The target is a DUF2240 family protein from Geoglobus, possibly a single domain of it. The site is a patch of helices and loops where hydrophobic side chains lie among charged ones. The binder is a helical miniprotein of 90 residues. All structures and changes in binding described here are computed, and none has been measured.

Target sequence: MLKPTIASAFRSKGKKKMDRKELTYTLSFDLKYFSHETSKKVVDLAEKKGLLSEEDGLLTPSFSFEDIDVPPGFKPDVNRIFRSEDVFERLLDEISLKLGKERADVIREINTRQMELGNILDGEVVAILYALENGIDVRNYIGEVEEEIFKK

Starting binder: SSLEELLKEIKELSETLDEIAEKYEDDEEIMELVEEANELLDEIKKKIKAGILLSARNGTPPDVFKSIRKFIKKKAKAIRKIIKRIKKKI

Predicted starting complex, target first:
């Protein structure tokens, strides 16, 4: 859900780079996805998850945002964004620990894998696939991921 | 024929349907066909996700595309038939 949210913002402005203030206002004022304060937290979250990188005060998506499927009438659910971060964060921590890799490297490899798979799978599912391909047991996370992606 | 190549083919079908939907959004008959095709795409995505999660439950790297490849190819064929029907109407 966070990738479509970021992609929507950058596509709405037709830009590949925005400063933090402009991105926050795009999410809150222009798209009306969140309050101003929540939009700040969403931008911080996206940066923490490695979906945004900063260079010279400008934020750039770390993924091919033009390829993200953003359905017509898309509106992100605040509760699902922050719940999804909790699962993804815990998956990243587990994978990073067991591989002995930096979190940023794990994030980059998962994002690369997602792009190789056409950007049509949820980040949590790709993280699970990545863990499987590297021999890491992540069974504890499957129930939460199923609840997150299959909407009941 | 890897999972990556299969998913890229599915992405291309999705993009084709999106282009048709954008161009013919006011054509009720075409949009009904687009919706039917999009439902098949959703079935494919759900099957792939479920397969990955099942492999994770079993703790083994999967032959995910062996067990689901026939399902995906059947649904992709159905989507291509719908696209062919749409192209005959335009």

At the start, the binder's first helix lies against target Arg113, Glu116, Leu117 and Ile120. Its second helix runs across the target from Leu121, Val125 and Leu129 to Ile142, Glu146 and Phe150. Residues numbered above 90 always belong to the target. Each mutant is built on the best design so far, called the working design.

## Mutant 1

For the binder carrying L7M+K8H+K49G+L53Y, predicted association is less favorable than for the starting design. Met7 keeps the old contacts with target Leu117 and Ile120, and His8 adds hydrogen bonds to the target backbone. Tyr53 gives up Ile128 but reaches Val145 and Phe150 and hydrogen-bonds to Glu146. Gly49 loses the salt bridge to Asp122 and the packing on Ile149. Glycine also tends to destabilize helices, so its cost may outweigh the new contacts.

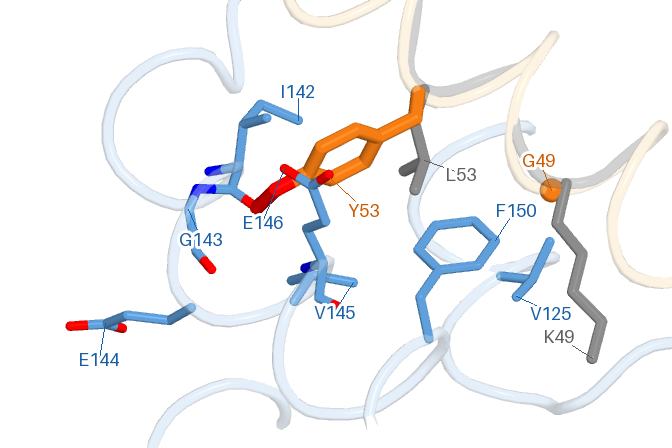
L53Y and K49G near target Val125, Ile142, Glu146 and Phe150, with old side chains gray, new ones orange and target residues blue. Each close-up shows one of several predicted models, with close polar atoms joined by dashes; the text goes by what most predictions agree on, which may be fewer bonds.

## Mutant 2

With L3Q+I52L introduced, predicted affinity falls sharply. Polar Gln3 only grazes target Leu117, where leucine was packed. Leu52 trades Leu129 for Leu121, and binder Leu53 loses Ile128. Leucine is as greasy as isoleucine but branches farther from the backbone, so shape may matter here.

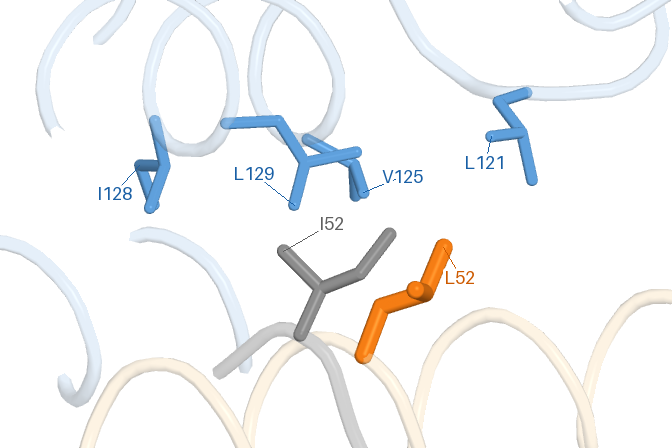
I52L beside target Leu121, Val125, Ile128 and Leu129.

## Mutant 3

Carrying E4D+L7F+K46M, the binder is expected to attach about as firmly as before. The shorter Asp4 keeps the salt bridge to target Arg113 and is no longer close to the like-charged Glu116. Phe7 extends its packing to Leu121, and Met46 rests on Phe150 as lysine did. These seemingly conservative exchanges bring no net gain, and the starting sequence remains the working design.

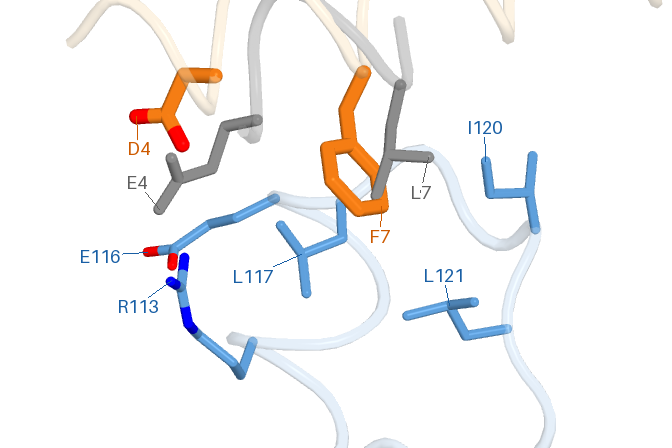
L7F and E4D near target Arg113, Glu116, Leu117, Ile120 and Leu121.

## Mutant 4

In this model, L3I+L7E+K45E+L53Q appears to leave the binder much worse at binding. No reliable complex emerges, so the new contacts are unknown. Binder Leu7 was packed on target Leu117 and Ile120, and a charge against those side chains is a plausible liability. Leu53 is lost too, so the cause is uncertain.

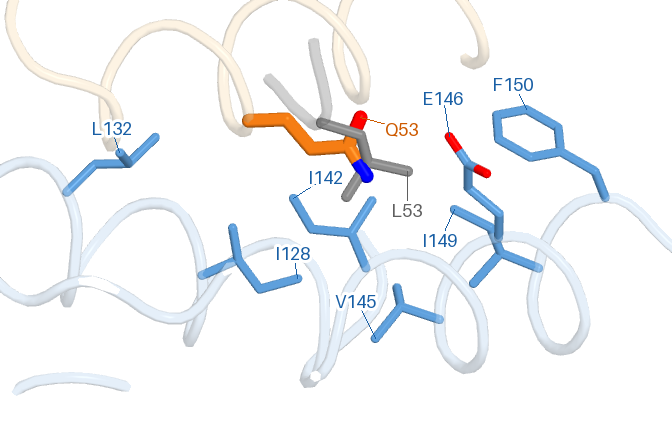
L53Q laid onto the earlier pose, near target Ile128, Ile142, Glu146 and Phe150.

## Mutant 5

Given E4L+K45A, the mutant is expected to surpass the working design. Leu4 makes no lasting contact, giving up both the Arg113 salt bridge and the unfavorable approach to Glu116. Ala45 sits against target Ile120, which lysine only brushed. Binder Lys49 leaves Asp122 and Ile149 to pack on Val125 and hydrogen-bond to the Phe150 backbone, while Ile52 gains Ile128. A small, helix-favoring alanine may let the second helix settle better, though neither substitution is tested alone. Both are carried forward.

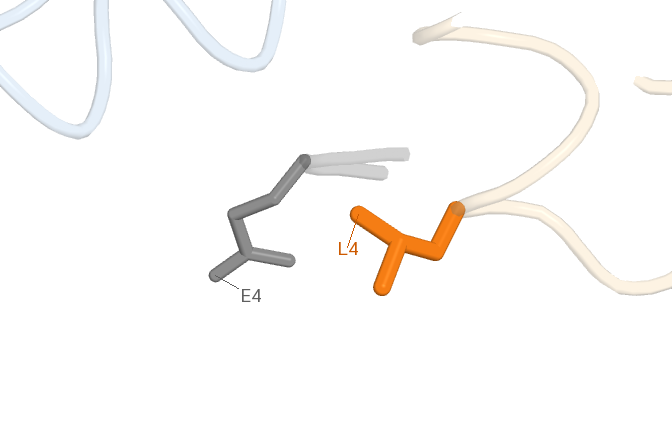
E4L with the old binder laid onto the new pose and no target residue near enough to draw.

## Mutant 6

With I52G+L53N+R57I+G59F, predicted association is strongly disfavored, and the binder finds no dependable placement. In the working design, Ile52 covers target Ile128, Leu129 and Phe150, and Arg57 pairs with Glu146. Glycine cannot fill that hydrophobic space and isoleucine cannot form the salt bridge, so either loss could contribute.

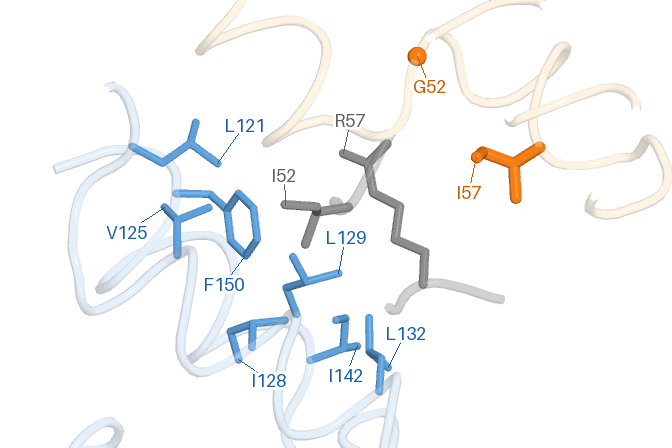
I52G and R57I laid onto the earlier pose, near target Ile128, Leu129, Ile142 and Phe150.

## Mutant 7

Once I48L+L53I+R57D is introduced, computed affinity drops steeply, leaving no trustworthy structure. Asp57 would put a negative charge where arginine paired with target Glu146, which suggests repulsion. The other substitutions reshape side chains that rested on Leu121, Glu146 and Phe150, and may add to the loss.

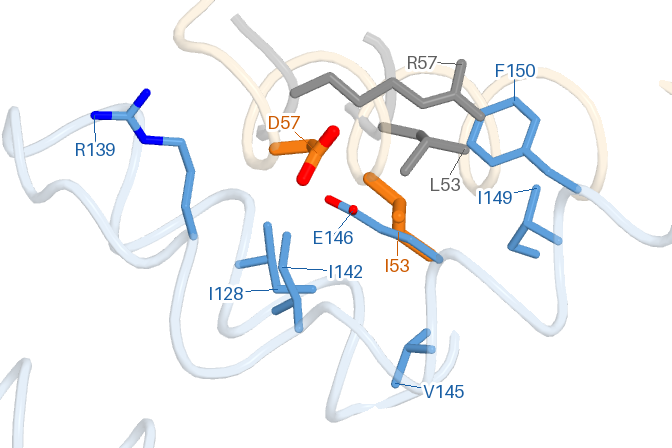
L53I and R57D near target Arg139, Ile142, Glu146 and Phe150.

## Mutant 8

Carrying L53F+A56S+N58E, the binder is predicted to attach far less firmly, and its position is unresolved. Phenylalanine may crowd the space beside target Glu146 and Phe150, while serine brings a hydroxyl to the nonpolar contact with Leu132. Asn58 bonded to Arg139 through its backbone, so that contact does not readily explain the result.

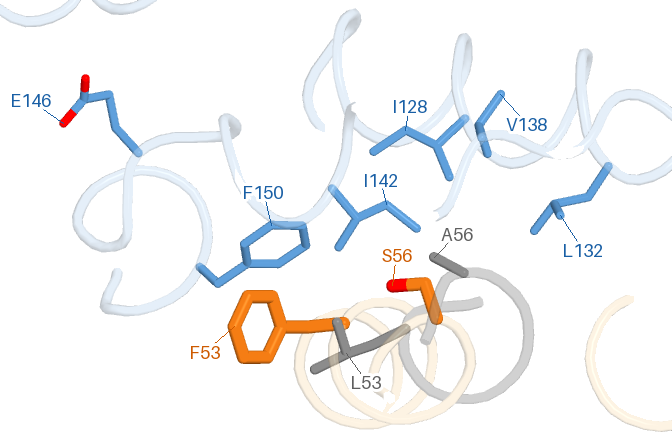
L53F and A56S near target Leu132, Ile142, Glu146 and Phe150.

## Mutant 9

In the model, K49S+P62G appears to weaken binding. Ser49 still touches target Val125 but loses both the packing on Phe150 and the hydrogen bond to its backbone, probably for lack of reach. Gly62 gives up proline's contacts with Leu129, Leu132 and Glu133. Neighboring binder residues rearrange, evidently without making up the difference.

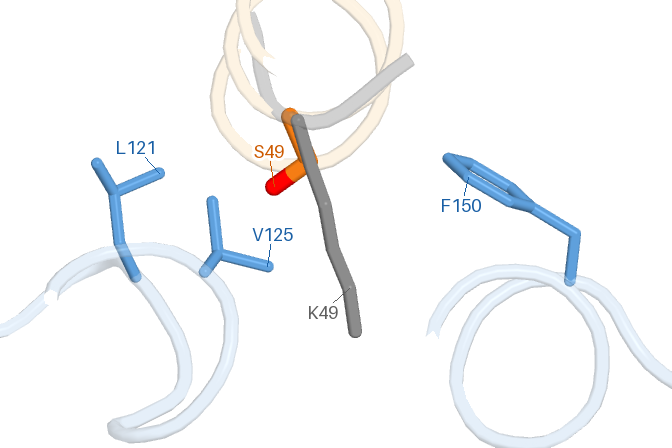
K49S near target Leu121, Val125 and Phe150, with the old binder laid onto the new pose.

## Mutant 10

Given I52G+L53N+P62V+I83L, the mutant is expected to fall far short of the working design, with no credible complex. Binder Arg57 is retained this time, which strengthens the suspicion that emptying position 52 is costly. However, Asn53 again accompanies the glycine, and the proline that packed on target Leu129 is also gone. Position 83 had no stable contact to lose.

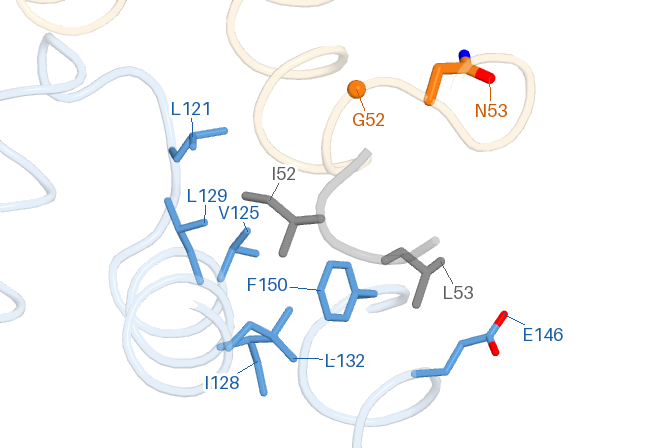
I52G and L53N laid onto the earlier pose, near target Ile128, Leu129, Glu146 and Phe150.

## Mutant 11

For the binder carrying A45I+I48M+I52F+R57W, predicted association is much less favorable. Ile45 stays on target Ile120, but Met48 loses Leu121. Phe52 leaves Ile128 and Phe150 for Leu121 and Val125, and Trp57 packs on Arg139 and Ile142 without the Glu146 salt bridge. The binder shifts, breaking its hydrogen bonds to Phe150 and Arg139. The added bulk probably keeps the helix from seating as before.

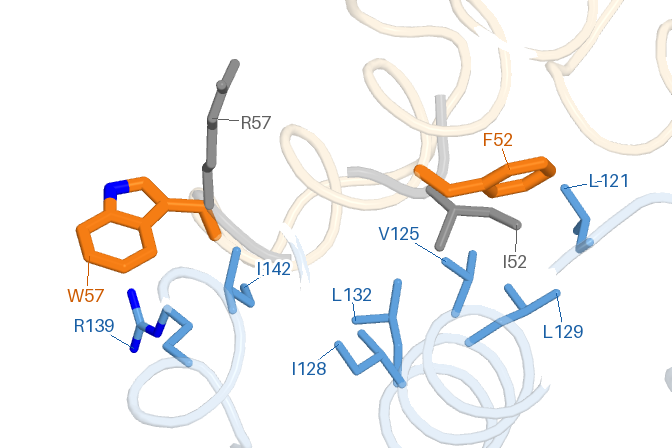
I52F and R57W near target Leu121, Val125, Leu129, Arg139 and Ile142.

## Mutant 12

With K11E+I52G+L53E+N58A introduced, predicted affinity plunges and no convincing arrangement is found. Glycine again strips the side chain from target Ile128, Leu129 and Phe150, and Glu53 would face the like-charged Glu146. Any effect of replacing binder Lys11, beside target Gly118, cannot be separated from these.

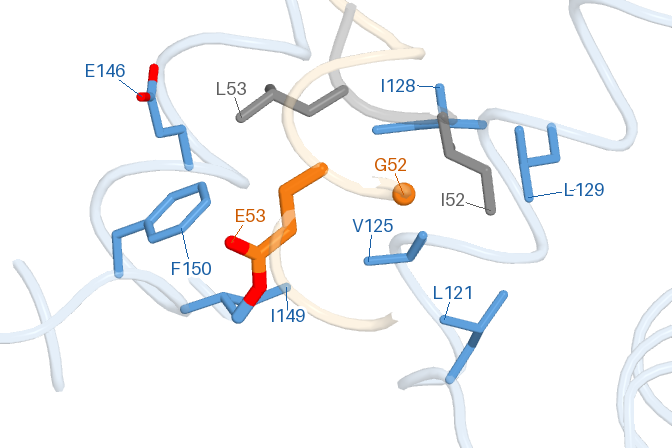
I52G and L53E near target Ile128, Leu129, Glu146 and Phe150.

## Mutant 13

Carrying R57H+G59D, the binder is expected to hold far less firmly, again without a reliable pose. Histidine is shorter than arginine and mostly neutral, making it a poor partner for target Glu146. Binder Gly59 only skims Asp137 and Arg139, but aspartate there could repel Asp137 or strain the binder's loop.

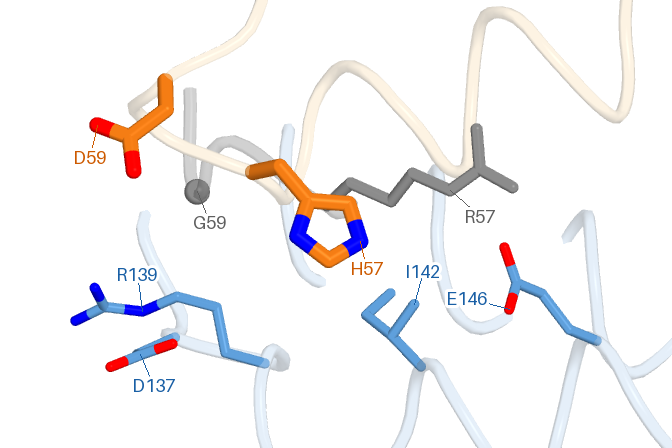
R57H and G59D near target Asp137, Arg139, Ile142 and Glu146.

## Mutant 14

In this model, K11E+I52V+T60N+I68P appears to improve binding. Glu11 keeps the contact with target Gly118 and adds a hydrogen bond to Asn119, while binder Lys8 bonds to the Met115 backbone. Val52 retains Ile128, Leu129 and Phe150 and adds Val125, suggesting that a compact side chain with isoleucine's branching fits well. Asn60 and Pro68 make no persistent target contact, so their part is unexplained. All four substitutions enter the working design.

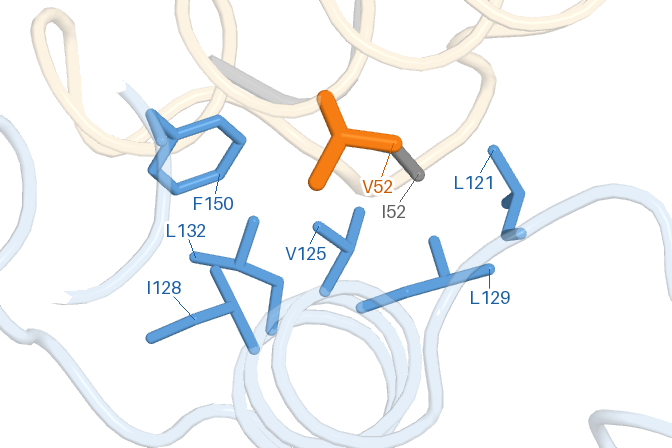
I52V among target Val125, Ile128, Leu129 and Phe150.

## Mutant 15

Given L4E+L53N+S55A, the mutant is expected to outperform the working design. Glu4 restores the salt bridge to target Arg113 and the packing on Glu116. Asn53 lies on Glu146 and Phe150 as leucine did, and its amide may suit this partly polar spot. Its earlier appearances both came with Gly52, so those losses need not reflect asparagine. Ala55, like serine, only grazes Leu132, though it may steady the helix. All three are kept, with no way to apportion the gain.

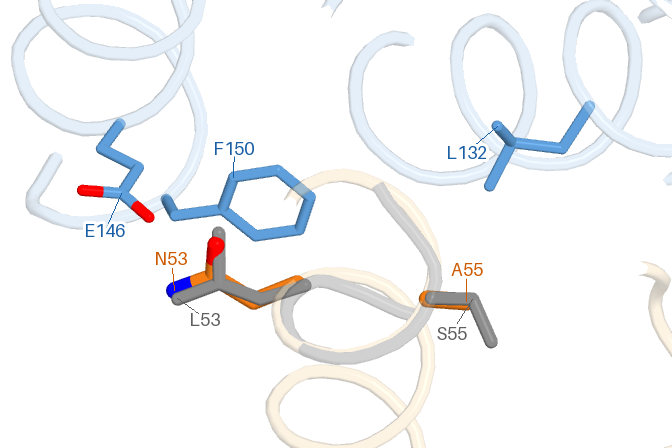
L53N and S55A near target Leu132, Glu146 and Phe150.

## What the target wants

Mutant 15 is the best design overall and is predicted to bind far better than the start, with a confidently modelled interface. Its net changes are K11E+K45A+I52V+L53N+S55A+T60N+I68P.

Final binder: SSLEELLKEIEELSETLDEIAEKYEDDEEIMELVEEANELLDEIAKKIKAGVNLAARNGNPPDVFKSPRKFIKKKAKAIRKIIKRIKKKI

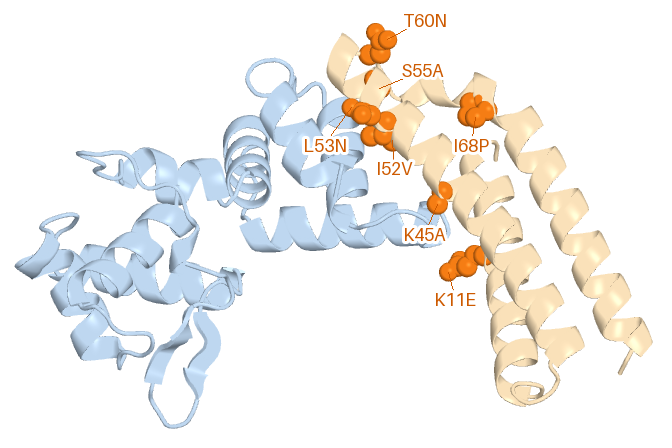
The final complex, with the target pale blue, the binder pale orange and side chains that differ from the start as orange spheres.

The predictions favor a closely seated second helix, although every inference rests on combined substitutions. At its center, binder position 52 appears to need valine or isoleucine against target Val125, Ile128, Leu129 and Phe150. Ile44, Ala45 and Ile48 continue the hydrophobic face over target Ile120 and Leu121, and Pro62 and Phe65 cover Glu133 and Leu129.

Long, positive side chains are favored on either side, with binder Lys49 reaching the target's Phe150 backbone and Arg57 pairing with Glu146. Position 53 accepts leucine or asparagine. On the first helix, the predictions favor a hydrophobic residue at 7 against target Leu117 and support Glu11 beside Asn119. Position 4 is less decisive, since improved mutants include both leucine and glutamate there.

The changes to avoid are glycine, leucine or phenylalanine at 52, shortening Lys49, replacing Arg57, and placing aromatic or acidic side chains at 53. Every mutant containing one of these is predicted to bind more weakly than the design it came from.